Interviewer: A lone phenylalanine sits in a loop between helices at our site on a DNA-binding helix-turn-helix protein from Bacteroidales. The binder is an antibody Fv, numbered sequentially along its heavy chain (HC) and light chain (LC).

Target: MNIKEQIQKRGFTVSQVAALMTNKNGGKGITQSSLSQIINGNPSLDKLKEIASIIGISVSELLQDETSNIIICPVCGAKLELNKKEE

Starting design: VH: QVQLVQSGAEVKKPGASVKVSCKASGYTFTDYVISWVRQAPGQGIEWMGWIEPEDGETNYAQKVQGRVTMTTDRSTSTAYMDLRSLRSDDTAVYYCARSPFKDPGIPFGELGFGVWGQGTTVTVSS VL: DVVMTQSPLSLPVTLGQPASISCRSSQSLLYKNINNVLNWFQQRPGQSPRRLIYKASNRSSGVPDRFSGSGSGTDFTLKISRVEAEDVGFYYCMQGLQTPFTFGGGTKVEIK

In silico complex, binder last:
């Protein structure tokens, strides 16, 4: 999973994104170490949407490996293959 | 007064390493990302990477990945750029520059590089 | 990588006359449909670069008001309303939207 790489590619530090994440009380801000644990673990879809919104990309862009058509399932961590659709 | 003061010029042979320092003063060192860029003679400006001083987070340009290490010393408010396995096409003026990153609503590249060091000339010749 | 293309490469100007420098990006620099992440730098002979403009149109502190930036998306312009002798040097645009941060090739401004 390359979420940190996508954050950095978009000109953010992990600390910047952490400052904008929603905490348990509904306010703004979690620690950098808490966000690091989230992105290195199995982040929920809501967390992925939040990160993607902050850095200005789609969730699919956030999860995509740079050179493959594989994405990581946000619920289970399983690799999912994107296939070209016909018709 | 906010300043970034860099170490002096270096002359190196191919295969050697160089470590350029960038001493910050007049501001809270950990509130800004330090980027390193370089400018070869008669060429444009090339970004090399950045370091966040508070936790040491780094991001390196692909062209120098594997040859560069960026570090900081918070006790002296100094950033370092160590470039290894020098080649003649590494001959350039190297600059450090800072960007604010404690403004969480924007990417730090939006504000660009507001303060620059004076530059360090590195010459790599056989 | 985002490619930045500047024109002209060389811009001889007469003192007191306007100057205009163009910068184009290979993709839109508009962040969240709000801010264009485009910066302009001046590098006088023998000096380090100095930021003139950030977010396409915002002048940095201490930059004279004869400098202005405009444009959106992929097309940007730096204007100097009345060129002065101290304006000689190189001008670079830079995109800060995504790494690697990339610069235009530069425009040399010199007095005729």
């Amino acid at each position: 999973m390359n979420i940190k790489e996508q954050i950095q590619k978009r000109g953010f530090t992990v600390s910047q994104v952490a400052a904008l994440m929603t905490n348990k009380n509904g306010g703004k801000g979690i620690t950098q170490s808490s966000l690091s644990q989230i992105i290195n673990g199995n982040p929920s879809l809501d967390k992925l949407k939040e990160i993607a919104s902050i850095i200005g990309i789609s969730v699919s862009e956030l999860l995509q490996d740079e050179t493959s058509n594989i994405i990581i399932c946000p619920v289970c961590g399983a690799k999912l293959e994107l296939n070209k659709k016909e018709e | 007064q906010v300043q970034l003061v860099q170490s002096g010029a270096e002359v190196k042979k191919p295969g050697a390493s160089v470590k350029v320092s960038c001493k910050a003063s007049g501001y809270t060192f950990t509130d800004y990302v330090i980027s390193w860029v370089r400018q070869a003679p008669g060429q444009g400006i090339e970004w090399m990477g950045w370091i966040e001083p508070e936790d040491g987070e780094t991001n390196y340009a692909q062209k120098v990945q594997g040859r560069v290490t960026m570090t900081t010393d918070r006790s002296t408010s100094t950033a370092y750029m160590d470039l290894r396995s020098l080649r003649s096409d590494d001959t350039a003026v190297y600059y450090c520059a800072r960007s604010p990153f404690k403004d969480p609503g924007i990417p730090f590249g939006e504000l660009g590089f507001g303060v620059w060091g004076q530059g360090t000339t590195v010459t790599v010749s056989s | 990588d985002v490619v930045m293309t500047q024109s002209p490469l060389s811009l001889p100007v007469t003192l007191g006359q306007p100057a205009s420098i163009s910068c184009r990006s290979s993709q839109s620099l508009l962040y969240k449909n709000i801010n264009n992440v485009l910066n302009w730098f001046q590098q006088r002979p023998g000096q380090s670069p100095r930021r003139l403009i950030y977010k396409a149109s915002n002048r940095s502190s201490g930059v004279p008001d004869r400098f202005s930036g405009s444009g959106s998306g992929t097309d940007f312009t730096l204007k100097i309303s009345r060129v002065e002798a101290e304006d000689v040097g190189f001008y670079y645009c830079m995109q800060g939207l995504q790494t690697p941060f990339t610069f235009g090739g530069g425009t040399k401004v010199e007095i005729k």

Designer: Every structure and binding outcome here is computed, with no experiment behind it. Each candidate is compared with the template, the best design so far.

Interviewer: Characterise the binding outcome of HC Val33→Arg.

Designer: Severely impaired binding is predicted. This CDR-H1 valine only grazes target Thr13, and with arginine no reliable complex emerges. A long, charged side chain probably cannot fit there. Valine stays.

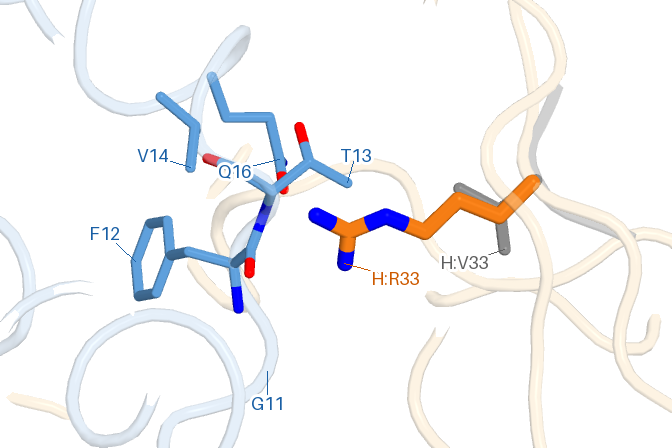
HC Val33→Arg is laid onto the template's pose, with the old side chain gray, the new one orange and target residues, including Thr13, blue. Throughout, dashed lines are the polar contacts of just the one model drawn; some don't hold up in repeat predictions, and the text doesn't count them.

Interviewer: What's HC Ile106→Leu likely to do to binding?

Designer: Likely nothing, so the template stands. Both residues hydrogen-bond to target Gln16 through the CDR-H3 backbone, which presumably makes the side chain's branching unimportant.

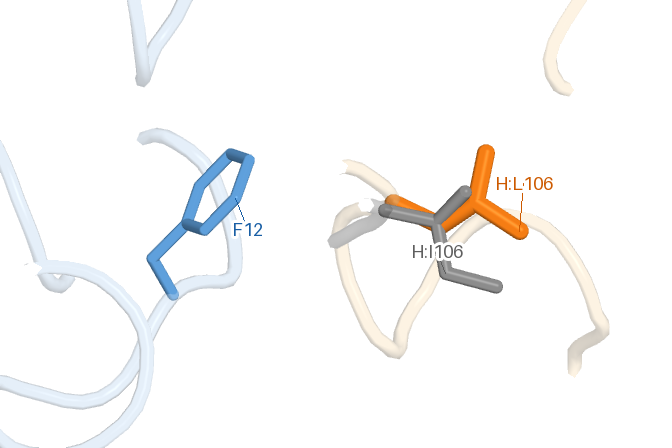
HC Ile106→Leu appears beside target Phe12.

Interviewer: Should LC Tyr31→Phe go into the affinity-maturation round?

Designer: Yes; it seems to boost predicted binding greatly. The CDR-L1 tyrosine merely brushes target Phe12, Ile54, Ile55 and Gly56, whereas phenylalanine packs against Phe12 and Ile55. Burying a hydroxyl without a partner is costly, so removing it plausibly lets the ring settle onto this hydrophobic patch. This becomes the template.

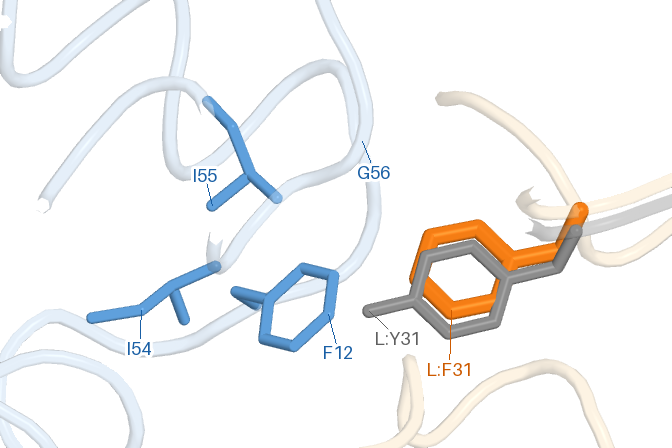
LC Tyr31→Phe is shown with target Phe12, Ile54, Ile55 and Gly56.

Interviewer: Should I prioritize HC Asp103→Thr + HC Glu110→Val when choosing which binders to make?

Designer: No, deprioritize it; predicted binding falls sharply. In CDR-H3, position 103 loses its backbone hydrogen bond to target Gln16, and neighbouring HC Pro104 lifts off target Gln16, Ala19 and Leu20. HC position 110 has no lasting contact either way. The loop may shift, but this pair cannot separate the edits' effects.

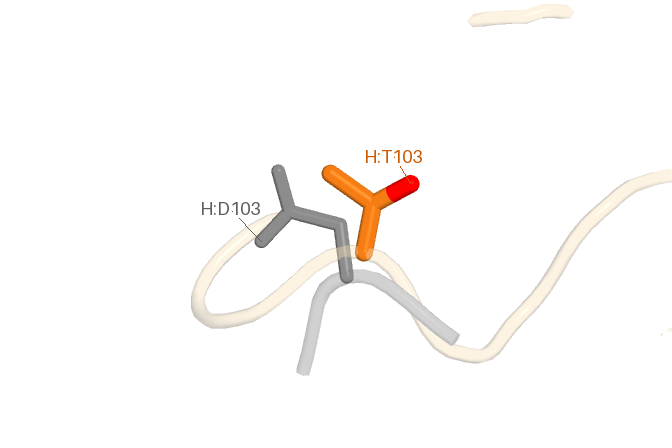
HC Asp103→Thr is shown with the template laid onto the candidate's pose.

Interviewer: Characterise the outcome of HC Phe101→Trp + HC Gly109→Glu.

Designer: Impaired binding, by prediction, so neither is kept. Tryptophan retains the backbone hydrogen bond to target Gln16 but loses phenylalanine's packing there. Glycine grazes target Gly11, while glutamate finds no steady partner. HC Asp103 and Ile106 also lose their backbone bonds to target Gln16, suggesting that these replacements distort CDR-H3.

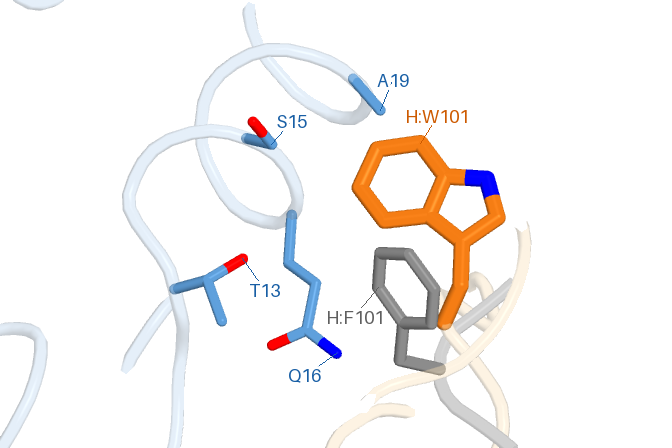
HC Phe101→Trp appears with target Thr13, Ser15, Gln16 and Ala19.

Interviewer: What's HC Asp55→Leu + HC Glu110→Val likely to do?

Designer: Likely enhance binding, and both edits join the template. In CDR-H2, aspartate's hydrogen bond to target Ser15 gives way to leucine packing on target Gln32. HC position 110 still has no stable contact, and LC Gln98 stops packing on target Lys9. Nonpolar packing may suit this spot better than a charge, though the gain belongs to the pair.

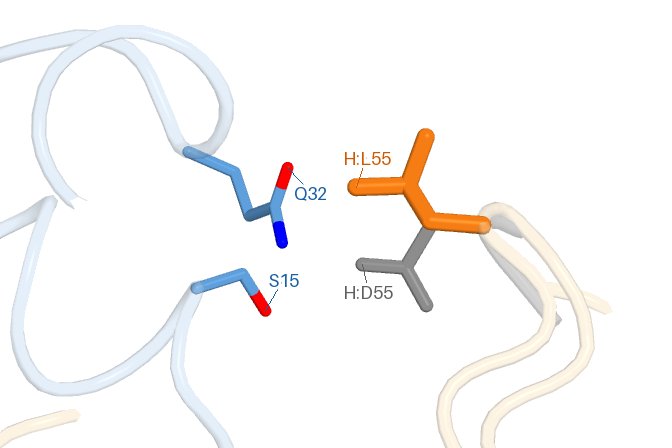
HC Asp55→Leu is drawn with target Ser15 and Gln32.

Interviewer: Should LC Gln98→Glu go into the maturation round?

Designer: Optional; modelled binding seems unaffected. A hydrogen bond from CDR-L3 to target Arg10 becomes a salt bridge. The attraction may only repay the cost of drawing the charges out of water. The template keeps glutamine.

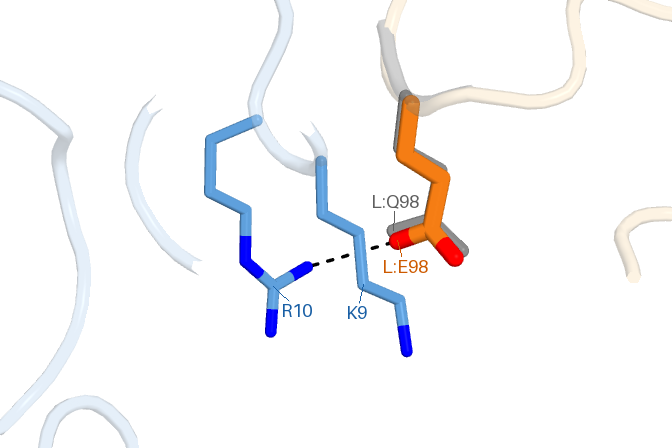
LC Gln98→Glu appears beside target Lys9 and Arg10.

Interviewer: Should I prioritize HC Phe108→Tyr + LC Thr99→Arg?

Designer: No; computed binding falls steeply. HC Phe108 lies across target Gly11, Phe12 and Thr13, while tyrosine keeps only the packing and backbone bond with Gly11. Arginine retains threonine's backbone bond to target Lys9, packs there and adds a salt bridge to target Glu5, but drops the hydrogen bond to target Gln8's backbone. HC Trp50 also loses its packing on that glutamine. The new contacts apparently cannot make up for the lost ones.

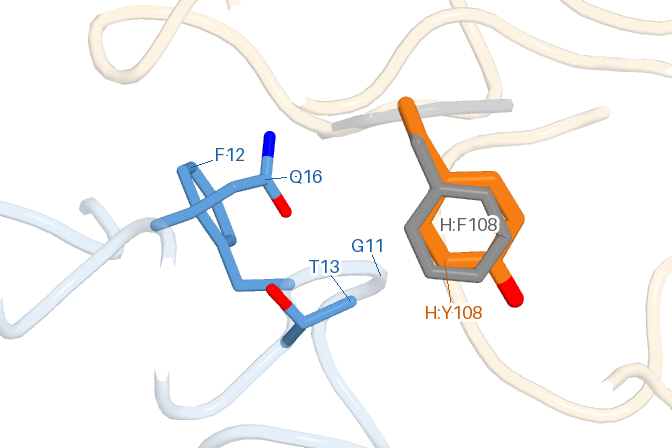
HC Phe108→Tyr is shown with target Gly11, Phe12, Thr13 and Gln16.

Interviewer: How would you characterise HC Glu52→Tyr + HC Glu57→Ala?

Designer: Greatly impaired binding is predicted, and the template stands. In CDR-H2, Glu52 rests on target Thr13. HC Glu57 packs on target Lys4, Thr13 and Val14, and hydrogen-bonds to Gln8 and the Val14 backbone. The candidate has no trustworthy pose. Alanine cannot supply those side-chain bonds and tyrosine may crowd the site, so either could be responsible.

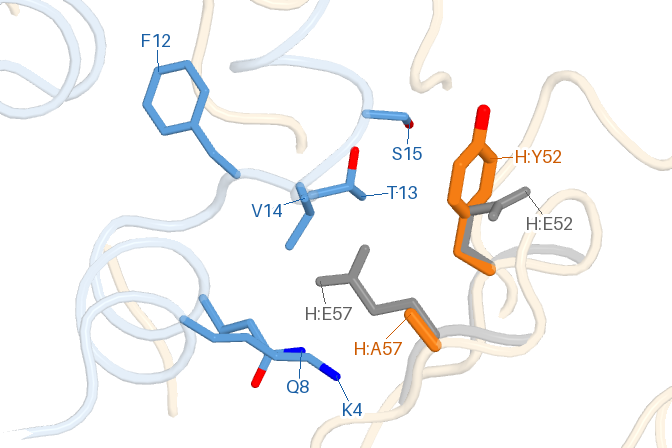
HC Glu52→Tyr + HC Glu57→Ala is laid onto the template's pose near target Lys4, Gln8, Thr13 and Val14.

Interviewer: What's HC Glu57→Phe + HC Asn59→Thr likely to do to binding?

Designer: Likely diminish it, so neither carries forward. Phenylalanine still packs on target Lys4 and Val14 but cannot make glutamate's hydrogen bonds. Asparagine lies against target Gln8, which threonine scarcely reaches, and HC Thr58 loses its backbone bond to it. Packing seems a poor substitute for this polar network.

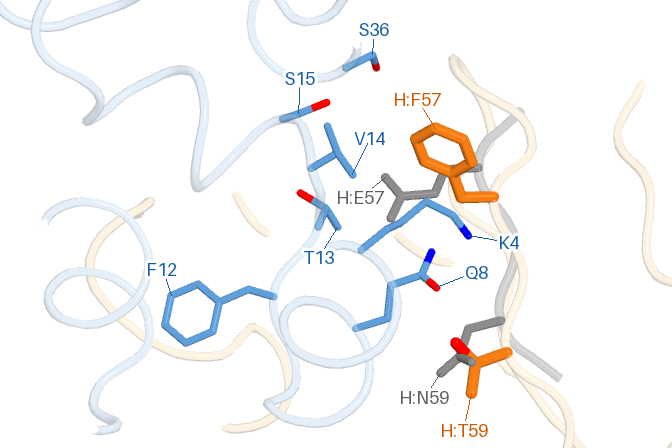
HC Glu57→Phe + HC Asn59→Thr appears with target residues including Lys4, Gln8 and Val14.

Interviewer: Does HC Leu55→Lys + LC Thr99→Phe belong in the maturation round?

Designer: No; it seems to undermine predicted binding badly. Lysine gives up leucine's packing on target Gln32 and only skims Ser15. Phenylalanine packs on target Gln8, Lys9 and Gly11 and keeps the backbone bond to Lys9, but loses threonine's bond to the Gln8 backbone. The new charge, the new bulk or both may be at fault.

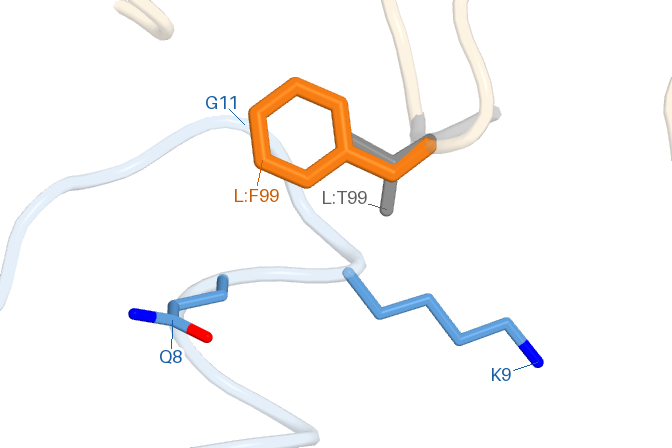
LC Thr99→Phe is drawn with target Gln8, Lys9 and Gly11.

Interviewer: Should I prioritize HC Glu52→Asn?

Designer: No particular reason; predicted binding is about the same. Packing on target Thr13 is exchanged for a hydrogen bond to Ser15, while HC Glu54 gains bonds to target Ser15 and Gln32. It looks like an even trade, and glutamate stays.

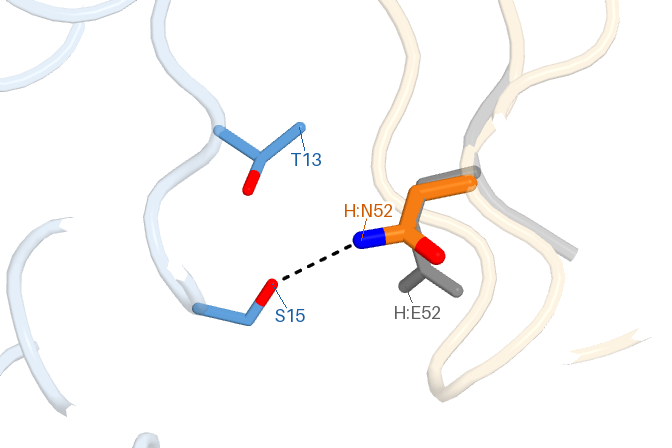
HC Glu52→Asn appears beside target Thr13 and Ser15.

Interviewer: Characterise the outcome of HC Pro104→Ser.

Designer: Essentially unchanged binding is expected, so proline remains. Its packing on target Gln16, Ala19 and Leu20 disappears. Serine's backbone bonds to target Gln16 as HC Asp103's bond to it goes. That packing is apparently dispensable here, perhaps because the loop still holds the glutamine.

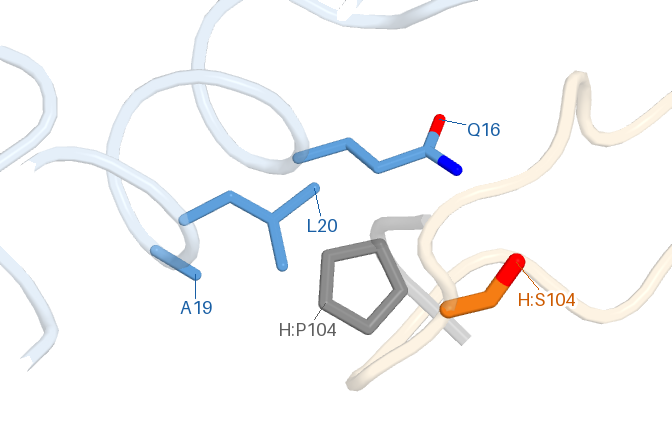
HC Pro104→Ser is shown with target Gln16, Ala19 and Leu20.

Interviewer: What's the likely effect of HC Phe101→Val + HC Gly109→Gln?

Designer: Enhanced binding is predicted, making this the template. Valine packs on target Gln16 as phenylalanine does, and glutamine has no steady contact where glycine grazes target Gly11. Elsewhere, HC Asn59 gains a hydrogen bond to target Gln8, and LC Gln98 and Thr99 pack on target Lys9. The Fv may seat better overall, though neither edit can be credited alone.

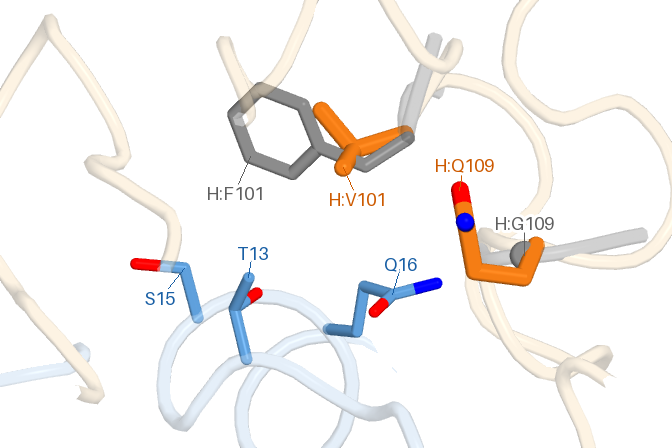
HC Phe101→Val + HC Gly109→Gln appears with target Thr13, Ser15 and Gln16.

Interviewer: Should HC Glu57→Arg + LC Phe101→Trp go into the maturation round?

Designer: No; predicted binding suffers greatly, and no convincing complex forms. Arginine reverses the charge of the glutamate that bonds to target Gln8 and the Val14 backbone, replacing a hydrogen-bond acceptor with a donor. Tryptophan enlarges a CDR-L3 ring resting on target Gly11. Either could spoil the fit.

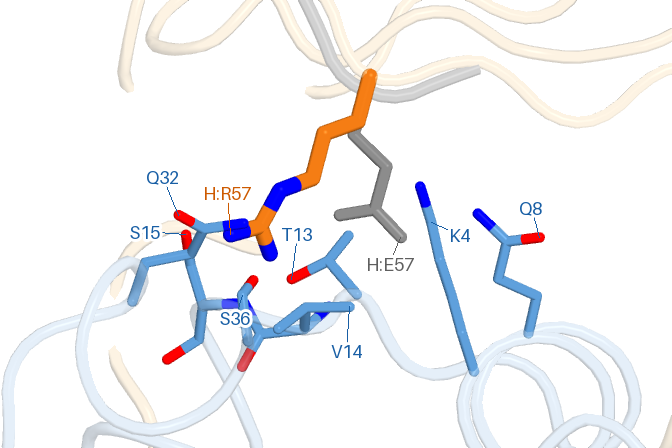
HC Glu57→Arg is laid onto the template's pose near target Lys4, Gln8, Thr13 and Val14.

Interviewer: Should I prioritize HC Pro104→Thr + HC Pro107→Gly?

Designer: No, deprioritize it; modelled binding falls a long way. Threonine hydrogen-bonds to target Gln16 in place of proline's packing, and HC Asp103 loses its bond there. HC Pro107 sits against target Gly11 and Phe12, which glycine hardly meets. New LC contacts fail to compensate. Since HC position 104 tolerates serine, I suspect glycine's lost packing and added flexibility, but that edit is not isolated.

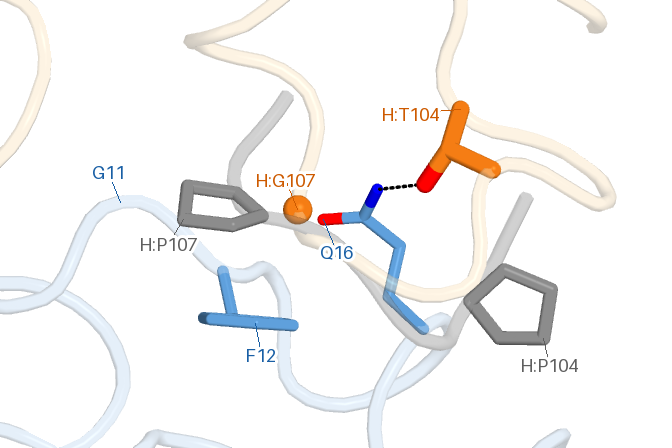
HC Pro104→Thr + HC Pro107→Gly appears near target Gly11, Phe12 and Gln16, with the template laid onto the candidate's pose.

Interviewer: Characterise the outcome of HC Trp50→Leu + HC Pro107→Phe.

Designer: Heavily impaired binding is predicted, so the template holds. The CDR-H2 tryptophan covers target Gln8 and Thr13, while leucine only brushes Thr13. Phenylalanine loses proline's hold on target Gly11 and Phe12, and HC Asp103 and Pro104 lose contacts with target Gln16. Both the broad ring and the rigid proline may matter.

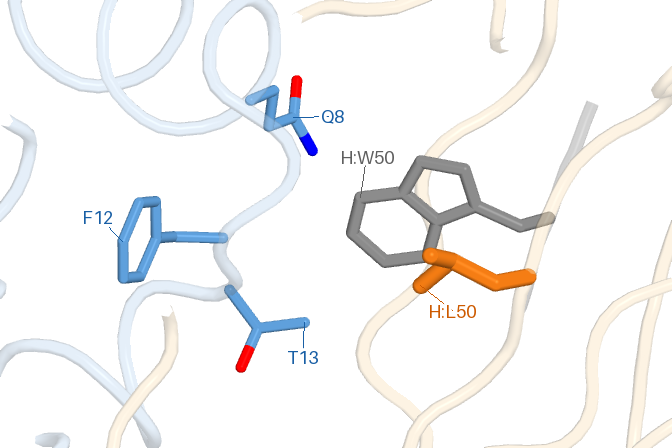
HC Trp50→Leu is drawn with target Gln8, Phe12 and Thr13.

Interviewer: Which design comes out best?

Designer: The one carrying LC Tyr31→Phe + HC Asp55→Leu + HC Glu110→Val + HC Phe101→Val + HC Gly109→Gln. It is predicted to bind far better than the start, with a confidently modelled interface.

Final design: VH: QVQLVQSGAEVKKPGASVKVSCKASGYTFTDYVISWVRQAPGQGIEWMGWIEPELGETNYAQKVQGRVTMTTDRSTSTAYMDLRSLRSDDTAVYYCARSPVKDPGIPFQVLGFGVWGQGTTVTVSS VL: DVVMTQSPLSLPVTLGQPASISCRSSQSLLFKNINNVLNWFQQRPGQSPRRLIYKASNRSSGVPDRFSGSGSGTDFTLKISRVEAEDVGFYYCMQGLQTPFTFGGGTKVEIK

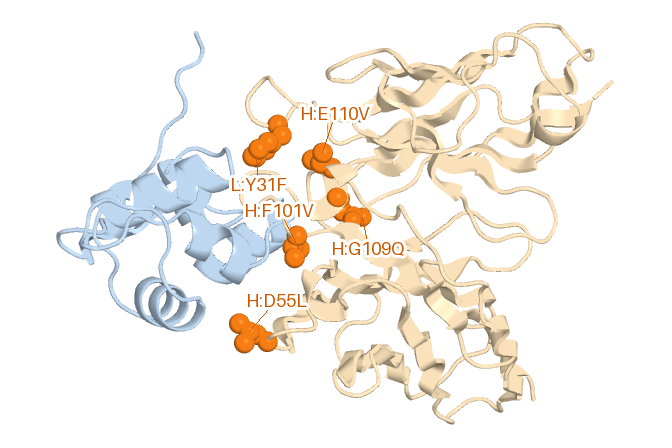
The final complex shows the target in pale blue and the binder in pale orange, with side chains that differ from the start as orange spheres.

Interviewer: What does this target want from a binder?

Designer: The predictions favor nonpolar rings around the target's Gly11–Thr13 loop: HC Trp50, Pro107 and Phe108, with LC Phe31 spanning target Phe12 and Ile55. That last ring, free of its hydroxyl, is the clearest single gain.

They also favor polar partners for the target's Gln8 and Gln16. HC Glu57, Thr58 and Asn59 hold the former, and the CDR-H3 backbone holds the latter. On evidence from paired edits, they prefer leucine at HC 55, compact valine at HC 101 and small, polar threonine at LC 99. HC 52, 104 and 106 and LC 98 each tolerate a modest change.

They disfavor arginine at HC 33, and combinations that replace HC Glu57 or Pro107 or put a large side chain at LC 99. An added salt bridge or hydrogen bond does not by itself mean better predicted binding.